Target, glycine cleavage system H protein (the sequence may be one domain of it): MTFEFEYPDNLRYTESHEYVRLEGEIATIGISSFAIRELGDIVFFELPKVGDTIVAGEPIGTVESVKAVAELYAPVSGTVTAQHGDVVDDPALVMDDPYDDGWLFQVRVDNPDTALAGTLGAGEYRARVEGEG
Starting binder, a 122-residue nanobody: QVQLQESGGGLVQAGGSLRLSCAVSGSISSVHATGWYRQAPGKQREFVASINHKGRTAYRDSVKGRFTISRDNAKNTVYLQMNSLKPEDTAVYYCNARKIVRGAPFDSENYWGQGTQVTVSS

Structure prediction before any mutation:
């Protein structure tokens, strides 16, 4: 059974199913509702540490579920400024609301004007994940 | 390739303890995570516990506080200490190892042992 998932229009998305909410120079990063359905029950995240430099497109961490272990990829380049401690302690919070309470970490982007260059809008992302089945 | 061999299963009375072992062929450091799953007759296989390459652990809620997963990298072995056993813990316990497949975000390589029977009598 395929659910139609909400993909908020104010977010940008990656082909590896991370999302970005950019507000000024601070990017808030998580995984999409599609990723959550595909992973199932998440047991924990390994997130980049505060102070780490990340480069768009590079692997930066992992997500582990009862079904799979997968890499997380950086959607933007910058310096990590926060991890969401509540989600690290209790990954089930992502299952309830990935886009608000379920954010994973924050990054101060290198250049806000170009930070989202490699990302997808909600319409394009929806088309890609609906085609994957 | 990774091969897994479980041992330590058996019959135990409720309230008792068992320690399962899983010998991992090759280097245990070559896999991202190892863990234990169980399957009771007529039920789907279910997650029990995992430990990743950095030593982080996760548990099924129904076993938290009773079961402890650990590993010994020098022996390439993963352990499951099972205390305060209940009849509902009766199942075949399978060792699992997972390797990340780069470029396949929801698909990991999974390796399974043949299982060891745990039976908890009331």
């Amino acid at each position: 059974m395929t659910f139609e998932f909400e993909y908020p229009d104010n977010l940008r998305y990656t082909e590896s199913h991370e999302y970005v909410r950019l507000e000024g120079e601070i990017a808030t990063i998580g995984i999409s509702s599609f990723a959550i359905r595909e992973l199932g029950d998440i047991v924990f995240f390994e997130l980049p540490k505060v102070g780490d430099t990340i480069v768009a497109g590079e692997p930066i961490g992992t997500v582990e579920s009862v079904k799979a272990v997968a890499e997380l990829y950086a959607p933007v380049s910058g310096t990590v400024t926060a991890q969401h401690g509540d989600v690290v302690d209790d990954p089930a919070l992502v299952m309830d609301d990935p886009y608000d309470d379920g954010w994973l970490f924050q990054v101060r982007v290198d250049n806000p004007d170009t930070a989202l260059a490699g990302t997808l809008g909600a319409g394009e992302y929806r088309a890609r994940v609906e085609g994957e089945g | 390739q990774v091969q897994l061999q479980e041992s330590g299963g058996g019959l135990v009375q409720a309230g008792g303890s068992l320690r399962l072992s899983c010998a991992v062929s090759g280097s245990i450091s070559s896999v991202h995570a190892t863990g234990w799953y169980r399957q009771a007759p007529g039920k789907q296989r279910e997650f029990v516990a995992s430990i990743n390459h950095k030593g982080r652990t996760a548990y099924r809620d129904s076993v938290k506080g009773r079961f402890t997963i650990s590993r010994d990298n020098a022996k390439n072995t993963v352990y499951l200490q099972m205390n305060s056993l209940k009849p509902e813990d009766t199942a075949v316990y399978y060792c699992n190892a997972r390797k990340i497949v780069r470029g396949a975000p929801f698909d990991s390589e999974n390796y399974w042992g043949q299982g060891t029977q745990v039976t908890v009598s009331s």

No binding has been measured here; the structures and the effects of every edit are computed. Residue numbers simply count along each chain as shown, so they won't match the usual antibody schemes.

The site is a mix of greasy and acidic surface. On the target, Phe34, Ala35, Glu38 and Leu39 lie on helical segments, with His17 on a strand nearby. Strands also supply Val43, Phe44, Glu46, Thr62, Glu64, Ala68, Val69, Glu71 and Tyr73, while Val66 and Lys67 sit in a loop. The starting nanobody puts Phe106, in CDR3, against the helical patch and His17. Its CDR3 residues Arg98, Ile100 and Ser108 line up along target residues 66 to 71, CDR1 His32 meets Thr62 and Val69, and CDR2 covers Phe44 and Glu46. Framework residues Tyr37 and Phe47 reach Val66, and Phe47 also touches Val43.

## Mutant 1: Ser50Phe, Arg98Ile, Phe106Ile

Three edits at once. Binder Ser50 (CDR2) only grazes target Val43, Phe44 and Glu64. Arg98 (CDR3) hydrogen-bonds to the backbone of Val66 and lies against Lys67 and Val69. Phe106 (CDR3) fills the patch made by His17, Phe34, Ala35, Glu38 and Leu39.

Computed for Ser50Phe, Arg98Ile and Phe106Ile together: much weaker binding to the target. The starting design remains the running best. The model finds no trustworthy placement for this mutant, so there are no new contacts to read, and the blame can't be divided among the three edits.

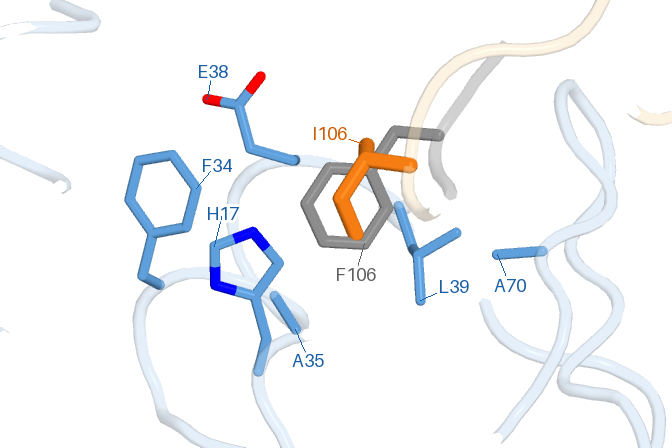
Close-up of Phe106Ile, old side chain gray, new one orange, and target residues His17, Phe34, Ala35, Glu38, Leu39 and Ala70 blue. Dashes in these pictures mark polar contacts in a single prediction; the text follows the consensus of the predictions, so the two can differ.

## Mutant 2: Lys54Leu

Binder Lys54, in CDR2, makes only slight contact with target Glu46.

The Lys54Leu substitution is predicted to enhance affinity for the target, and it becomes the running best. Leu54 now rests on both Phe44 and Glu46. Elsewhere Ile100 picks up Thr62 and the backbone of Gly103 hydrogen-bonds to Tyr73, while Asn52 gives up its hydrogen bond to Glu46. The likely reason is that a greasy side chain makes better use of Phe44 than lysine does.

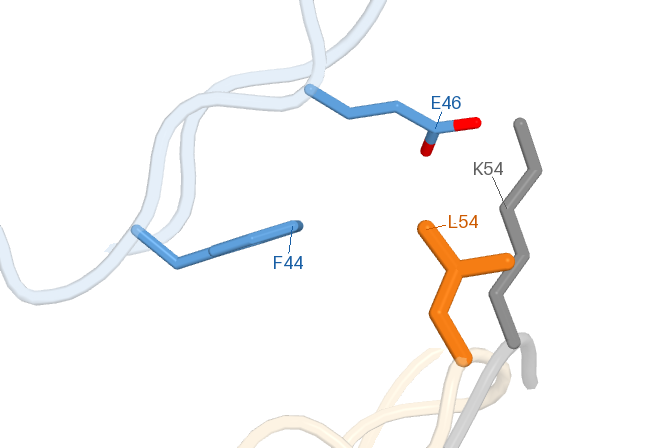
Close-up of Lys54Leu with target residues Phe44 and Glu46.

## Mutant 3: Phe106Lys

Back to binder Phe106 in CDR3, this time alone. It still covers target His17, Phe34, Ala35, Glu38 and Leu39.

Given Phe106Lys, the variant is expected to fall short of the running best in binding the target, so the edit is dropped. Lys106 has no lasting contact with the target, and Arg98, Ile100 and Ser108 lose their touches on Ala68, Thr62 and Val69 respectively. Presumably a charged side chain is a poor substitute for a hydrophobic one on this largely greasy patch.

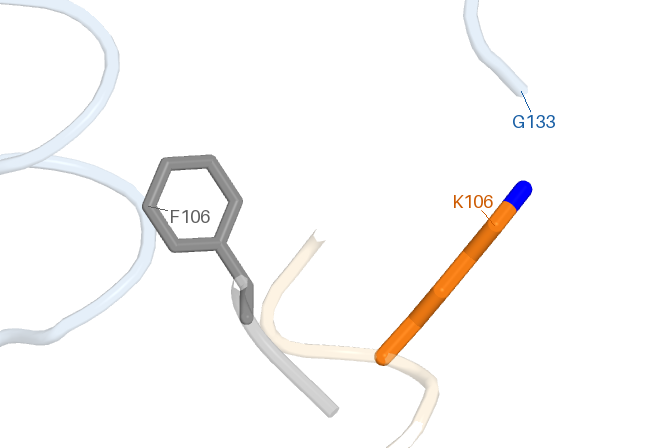
Close-up of Phe106Lys, the old binder laid onto the new pose, with target residue Gly133 drawn.

## Mutant 4: Ser108Glu

Binder Ser108, late in CDR3, sits against target Val69 and hydrogen-bonds to that residue's backbone through its side chain.

Under Ser108Glu, the interface with the target is predicted to become weaker, and the running best stands. Yet Glu108 keeps both Val69 interactions and adds contact with Ala68. The one listed loss is Phe106's touch on Phe34. Those contacts don't really account for the drop; a bulkier, negatively charged residue may simply suit this spot less well than serine.

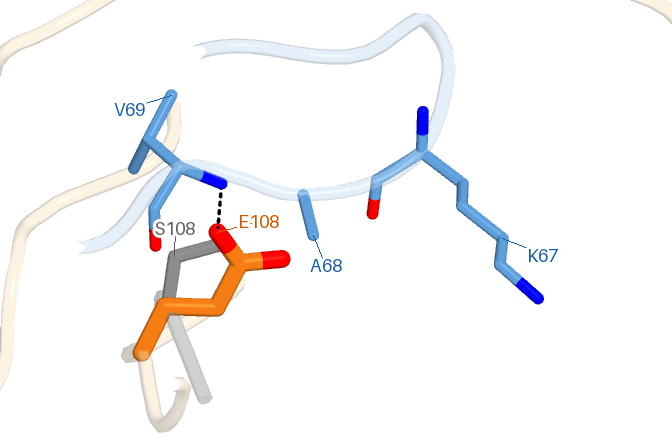
Close-up of Ser108Glu with target residues Lys67, Ala68 and Val69.

## Mutant 5: Leu54Arg

This edit puts a positive charge back at CDR2 position 54, where the binder's Leu54 now covers target Phe44 and Glu46.

With Leu54Arg, binding is predicted to weaken, and Leu54 stays. On paper the polar gains look good: Arg54 forms a salt bridge with Glu46, Asn52 regains its hydrogen bond to Glu46, and Arg56 hydrogen-bonds to the backbone of Phe45. Against that, the packing on Phe44 goes, along with Ile100's contact with Thr62 and Gly103's hydrogen bond to Tyr73. It seems the new polar contacts don't repay the lost hydrophobic one.

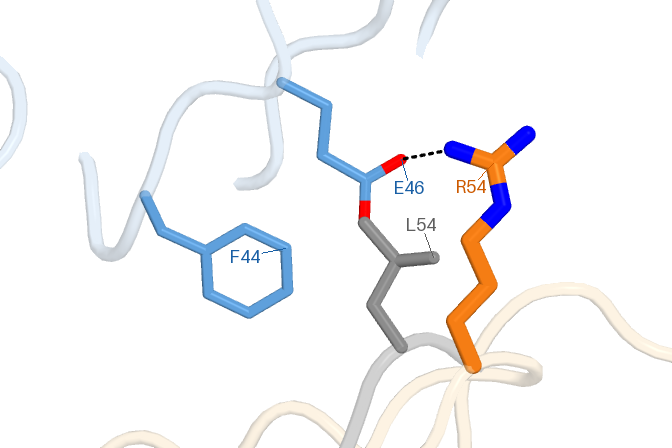
Close-up of Leu54Arg with target residues Phe44 and Glu46.

## Mutant 6: Ala58Arg

Binder Ala58, at the end of CDR2, is a small residue tucked against target Val43.

Relative to the running best, Ala58Arg is predicted to have greatly weakened the association with the target, and it isn't kept. The model can't settle on how this mutant docks, so the new contacts are unknown. Size is the natural suspect: arginine is far larger than alanine and carries a charge to a spot beside a valine.

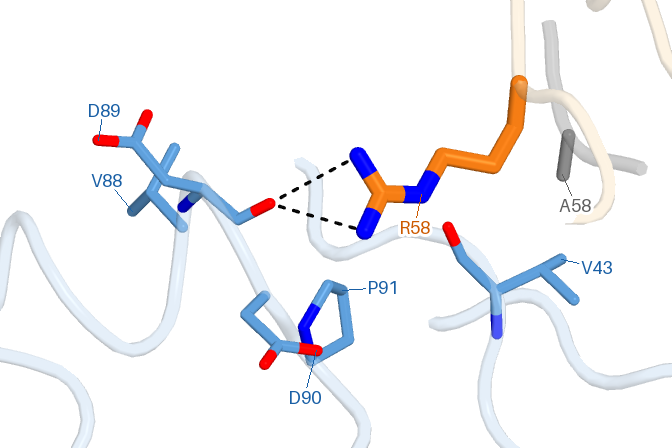
Close-up of Ala58Arg with target residues Val43, Val88, Asp89, Asp90 and Pro91.

## Mutant 7: His32Ser

Binder His32, in CDR1, spans target Thr62 and Val69.

Computed for His32Ser: weaker binding to the target. The running best keeps its histidine. Ser32 still reaches Val69 but no longer Thr62, and the Ile100 contact with Thr62 and the Gly103 hydrogen bond to Tyr73 disappear too. Serine is probably just too small to cover what histidine covers.

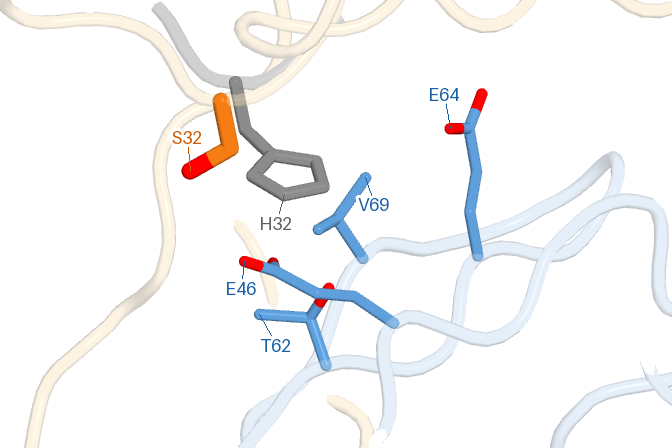
Close-up of His32Ser with target residues Glu46, Thr62, Glu64 and Val69.

## Mutant 8: Arg102Asp

Binder Arg102, in CDR3, lies along target Glu71 and forms a salt bridge with it.

The Arg102Asp substitution is predicted to reduce affinity for the target, so arginine stays. Asp102 ends up close to Glu71, which sets two negative charges near each other where there had been an attractive pair. That is the likeliest cause, though Ile100's contact with Thr62 and Gly103's hydrogen bond to Tyr73 are lost as well.

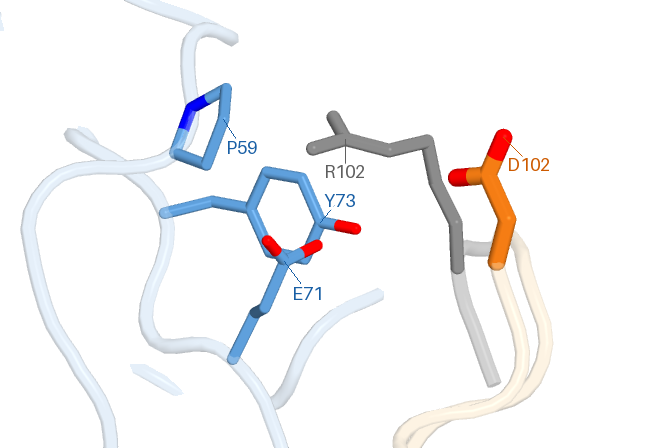
Close-up of Arg102Asp with target residues Pro59, Glu71 and Tyr73.

## Mutant 9: Ile100Leu

Binder Ile100, in the middle of CDR3, touches target Thr62, Val69 and Glu71.

Given Ile100Leu, the variant is expected to roughly equal the running best in binding the target; the edit isn't carried forward. Leu100 keeps all three contacts and adds Ala70, while Arg102 loses its salt bridge with Glu71. Leucine and isoleucine are close in size and greasiness, which fits such a small effect.

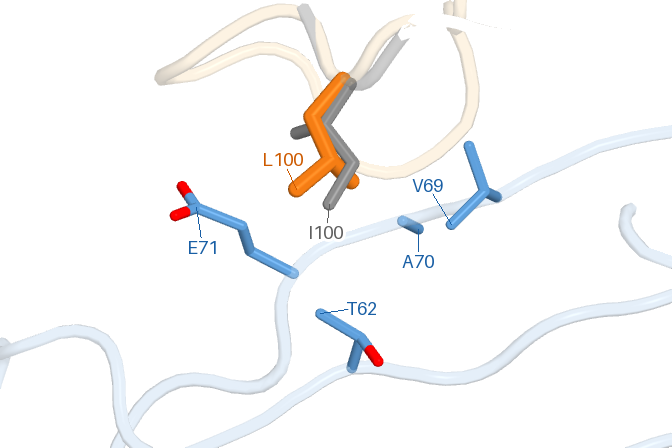
Close-up of Ile100Leu with target residues Thr62, Val69, Ala70 and Glu71.

## Mutant 10: Asn52Leu

Binder Asn52, in CDR2, has only light contact with target Phe44 and Glu64 in the running best.

Under Asn52Leu, the interface with the target is predicted to become much weaker, and asparagine stays. No reliable pose comes out for the mutant. Contacts this light don't explain so large a loss. One possibility is that a polar side chain is needed near Glu64, which leucine can't offer.

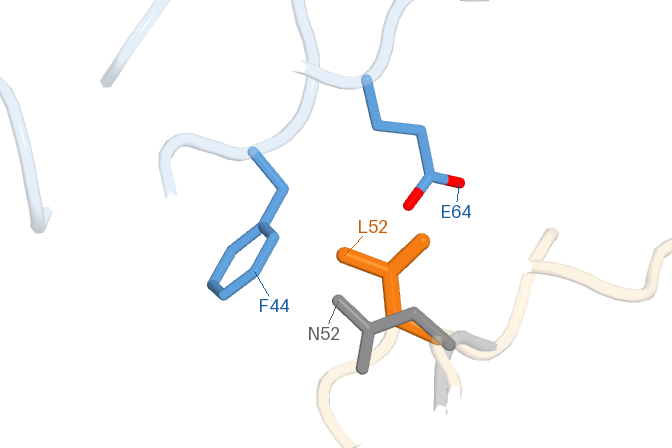
Close-up of Asn52Leu, the variant laid onto the earlier design's pose, with target residues Phe44 and Glu64.

## Mutant 11: Ala33Phe, Arg56Trp, Pro105Tyr

Three edits again, each to an aromatic residue. Binder Ala33 (CDR1) lightly touches target Glu64 and Val69, Arg56 (CDR2) lies on Phe44, and Pro105 (CDR3) sits against His17.

With Ala33Phe, Arg56Trp and Pro105Tyr, binding is predicted to weaken greatly, and none of them is kept. The model is unsure where this binder sits. All three edits add bulk, which may be the trouble, but nothing here says which one matters.

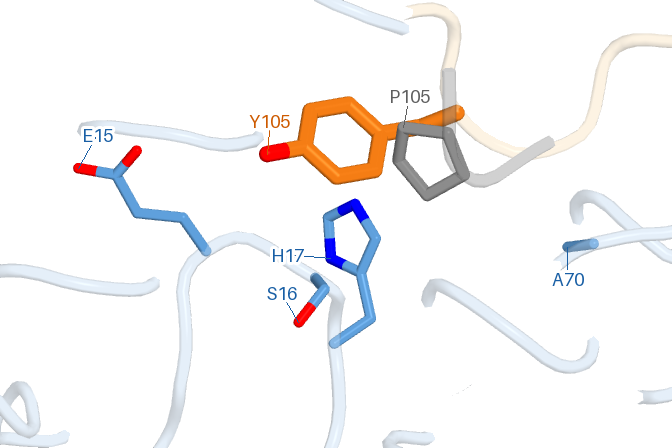
Close-up of Pro105Tyr with target residues Glu15, Ser16, His17 and Ala70.

## Mutant 12: His32Tyr

CDR1 position 32 again. Binder His32 still lies against target Thr62 and Val69.

Relative to the running best, His32Tyr is predicted to have strengthened the association with the target, and it becomes the new running best. Tyr32 holds Thr62 and Val69, adds contact with Glu64 and hydrogen-bonds to Glu46. Ile100 loses its touch on Thr62. A larger aromatic ring with a hydroxyl group plausibly suits a spot that is part greasy, part acidic.

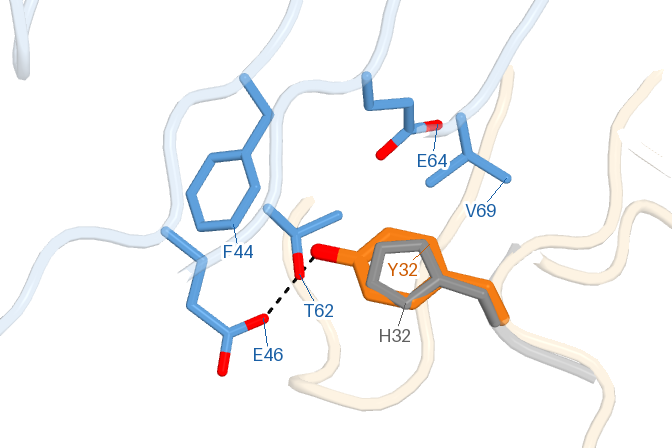
Close-up of His32Tyr with target residues Phe44, Glu46, Thr62, Glu64 and Val69.

## Mutant 13: Arg56Asn

Binder Arg56, in CDR2, lies on target Phe44.

Computed for Arg56Asn: tighter binding to the target. The edit is carried forward. Asn56 still rests on Phe44, and the only other listed change is a loss, Ser50's hydrogen bond to Glu64. The contacts therefore don't explain the gain, and giving up a positive charge near acidic residues would not be an obvious way to get one.

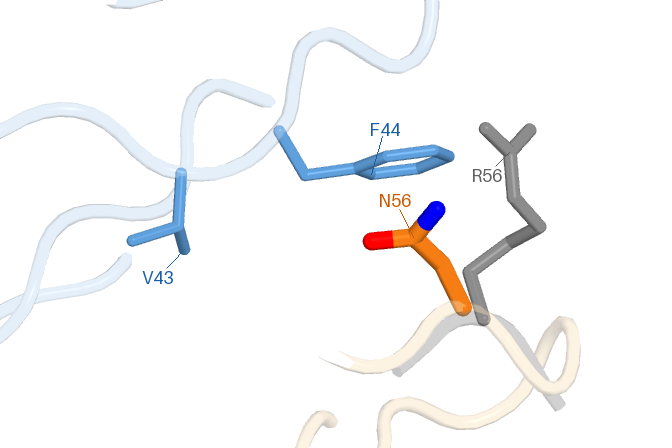
Close-up of Arg56Asn with target residues Val43 and Phe44.

## Mutant 14: Ala33Glu

Binder Ala33, in CDR1, just brushes target Glu64.

The Ala33Glu substitution is predicted to reduce affinity for the target by a wide margin, and alanine stays. The computed complex is too uncertain to give contacts. A likely reason is charge: glutamate here would bring a second negative group toward Glu64.

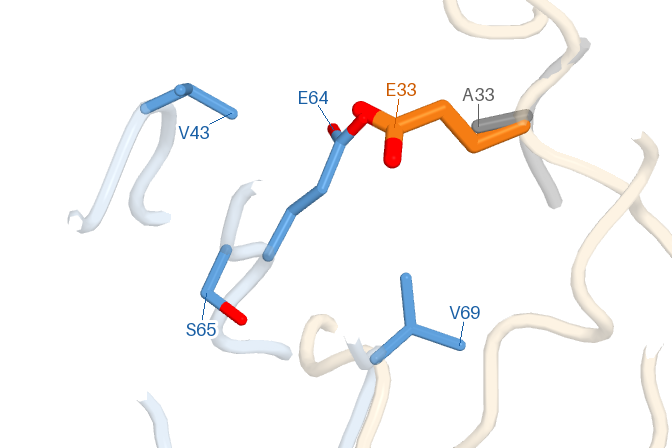
Close-up of Ala33Glu, the variant laid onto the earlier design's pose, with target residues Val43, Glu64, Ser65 and Val69.

## Mutant 15: Tyr32Ile, Leu54Arg, Ser108Thr

Binder Tyr32 (CDR1) hydrogen-bonds to target Glu46 and covers Thr62, Glu64 and Val69. Leu54 (CDR2) covers Phe44 and Glu46. Ser108 (CDR3) touches Ala68 and Val69 and hydrogen-bonds to the backbone of Val69.

Given Tyr32Ile, Leu54Arg and Ser108Thr, the variant is expected to fall far short of the running best in binding the target. All three are dropped, and the docked position is again unresolved. Leu54Arg alone was already predicted to be harmful in an earlier background, so it may contribute; the shares of the other two can't be separated.

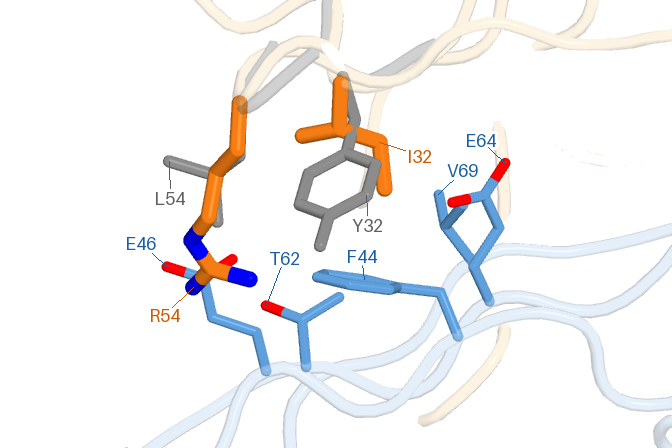
Close-up of Tyr32Ile and Leu54Arg, the variant laid onto the earlier design's pose, with target residues Phe44, Glu46, Thr62, Glu64 and Val69.

## Mutant 16: Gly103Arg

Binder Gly103, in CDR3, sits at the edge of the interface, with a faint touch on target Tyr73.

Under Gly103Arg, the interface with the target is predicted to become neither clearly stronger nor clearly weaker, and glycine is retained. Arg103 has the same faint touch on Tyr73. A side chain that hardly meets the target has little chance to help or hurt.

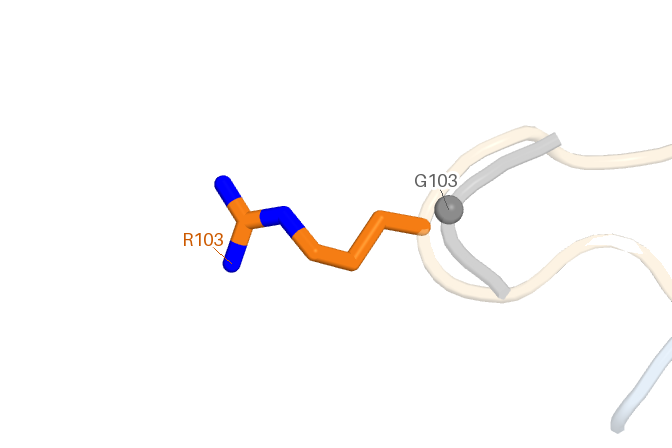
Close-up of Gly103Arg, with no target residue close enough to be drawn.

## Mutant 17: Arg98Met, Lys99Glu, Phe106Leu

Three CDR3 edits. Binder Arg98 hydrogen-bonds to the backbone of target Val66 and lies along Lys67, Ala68 and Val69. Lys99 barely meets Val69. Phe106 covers His17, Phe34, Ala35, Glu38 and Leu39.

With Arg98Met, Lys99Glu and Phe106Leu, binding is predicted to improve, and all three enter the running best. Met98 keeps its packing but not the hydrogen bond, Glu99 still barely meets Val69, and Leu106 holds all five of phenylalanine's contacts. Pro105 trades His17 for Ser16, and Asn52 lets go of Phe44. Removing positive charge near Lys67 may help, but no single edit can claim the gain.

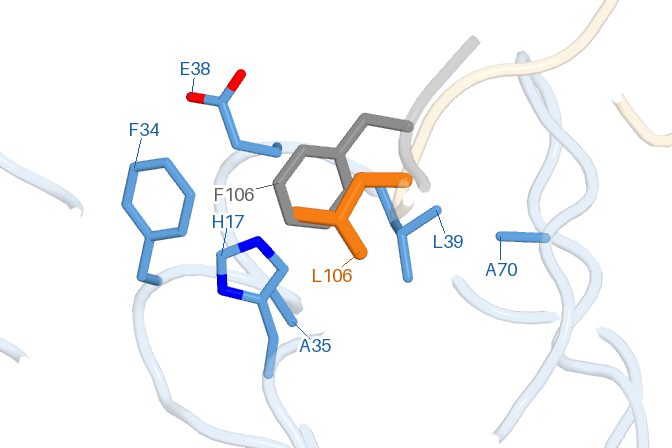
Close-up of Phe106Leu with target residues His17, Phe34, Ala35, Glu38, Leu39 and Ala70.

## Mutant 18: Asn56Leu

Binder Asn56, in CDR2, rests on target Phe44.

Relative to the running best, Asn56Leu is predicted to have weakened the association with the target, so asparagine stays. Leu56 touches Phe44 just as Asn56 does, so the contacts don't explain the loss. Perhaps a polar residue is better suited to this position.

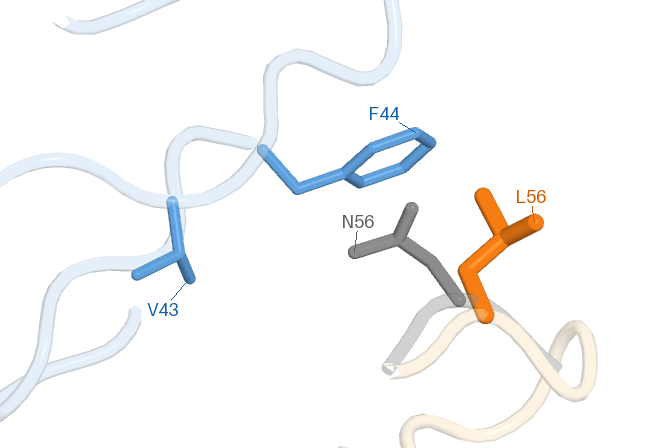
Close-up of Asn56Leu with target residues Val43 and Phe44.

## The final design

The overall best is the mutant 17 design, which carries His32Tyr, Lys54Leu, Arg56Asn, Arg98Met, Lys99Glu and Phe106Leu. It is predicted to bind far better than the start, with a confidently modelled interface.

Final binder: QVQLQESGGGLVQAGGSLRLSCAVSGSISSVYATGWYRQAPGKQREFVASINHLGNTAYRDSVKGRFTISRDNAKNTVYLQMNSLKPEDTAVYYCNAMEIVRGAPLDSENYWGQGTQVTVSS

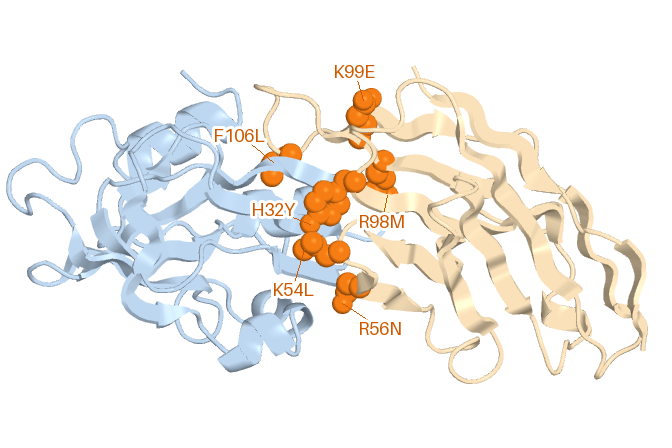
The whole final complex, target pale blue and binder pale orange, with the side chains that differ from the start as orange spheres.

## What this target wants from a binder

The predictions favor a hydrophobic side chain at binder position 106, facing target His17, Phe34, Ala35, Glu38 and Leu39. Phenylalanine and leucine both fill that patch; lysine does not. Position 54 wants leucine over Phe44, and even a salt bridge from arginine to Glu46 doesn't make up for losing it.

Position 32 favors tyrosine, which combines packing on Thr62 and Val69 with a hydrogen bond to Glu46; histidine is predicted to be weaker, and serine weaker still. Position 100 accepts isoleucine or leucine about equally. Position 102 favors arginine, opposite Glu71.

In CDR2, asparagine is the best residue tried at both 52 and 56, although the contacts explain neither preference well. At 58, keep the small alanine beside Val43. At 33, alanine is also the safe choice: glutamate near Glu64 is predicted to be very costly, and phenylalanine appeared only in a failed triple. Serine at 108 is favored over glutamate, while threonine was never tested alone. Methionine at 98 and glutamate at 99 come from a successful triple, so their individual value remains open.

Overall, the predictions favor greasy side chains over Phe44 and the helical patch, and polar or positively charged partners for the acidic residues where they don't displace that packing. What to avoid is negative charge near Glu64 or Glu71, and bulk where a small residue already fits.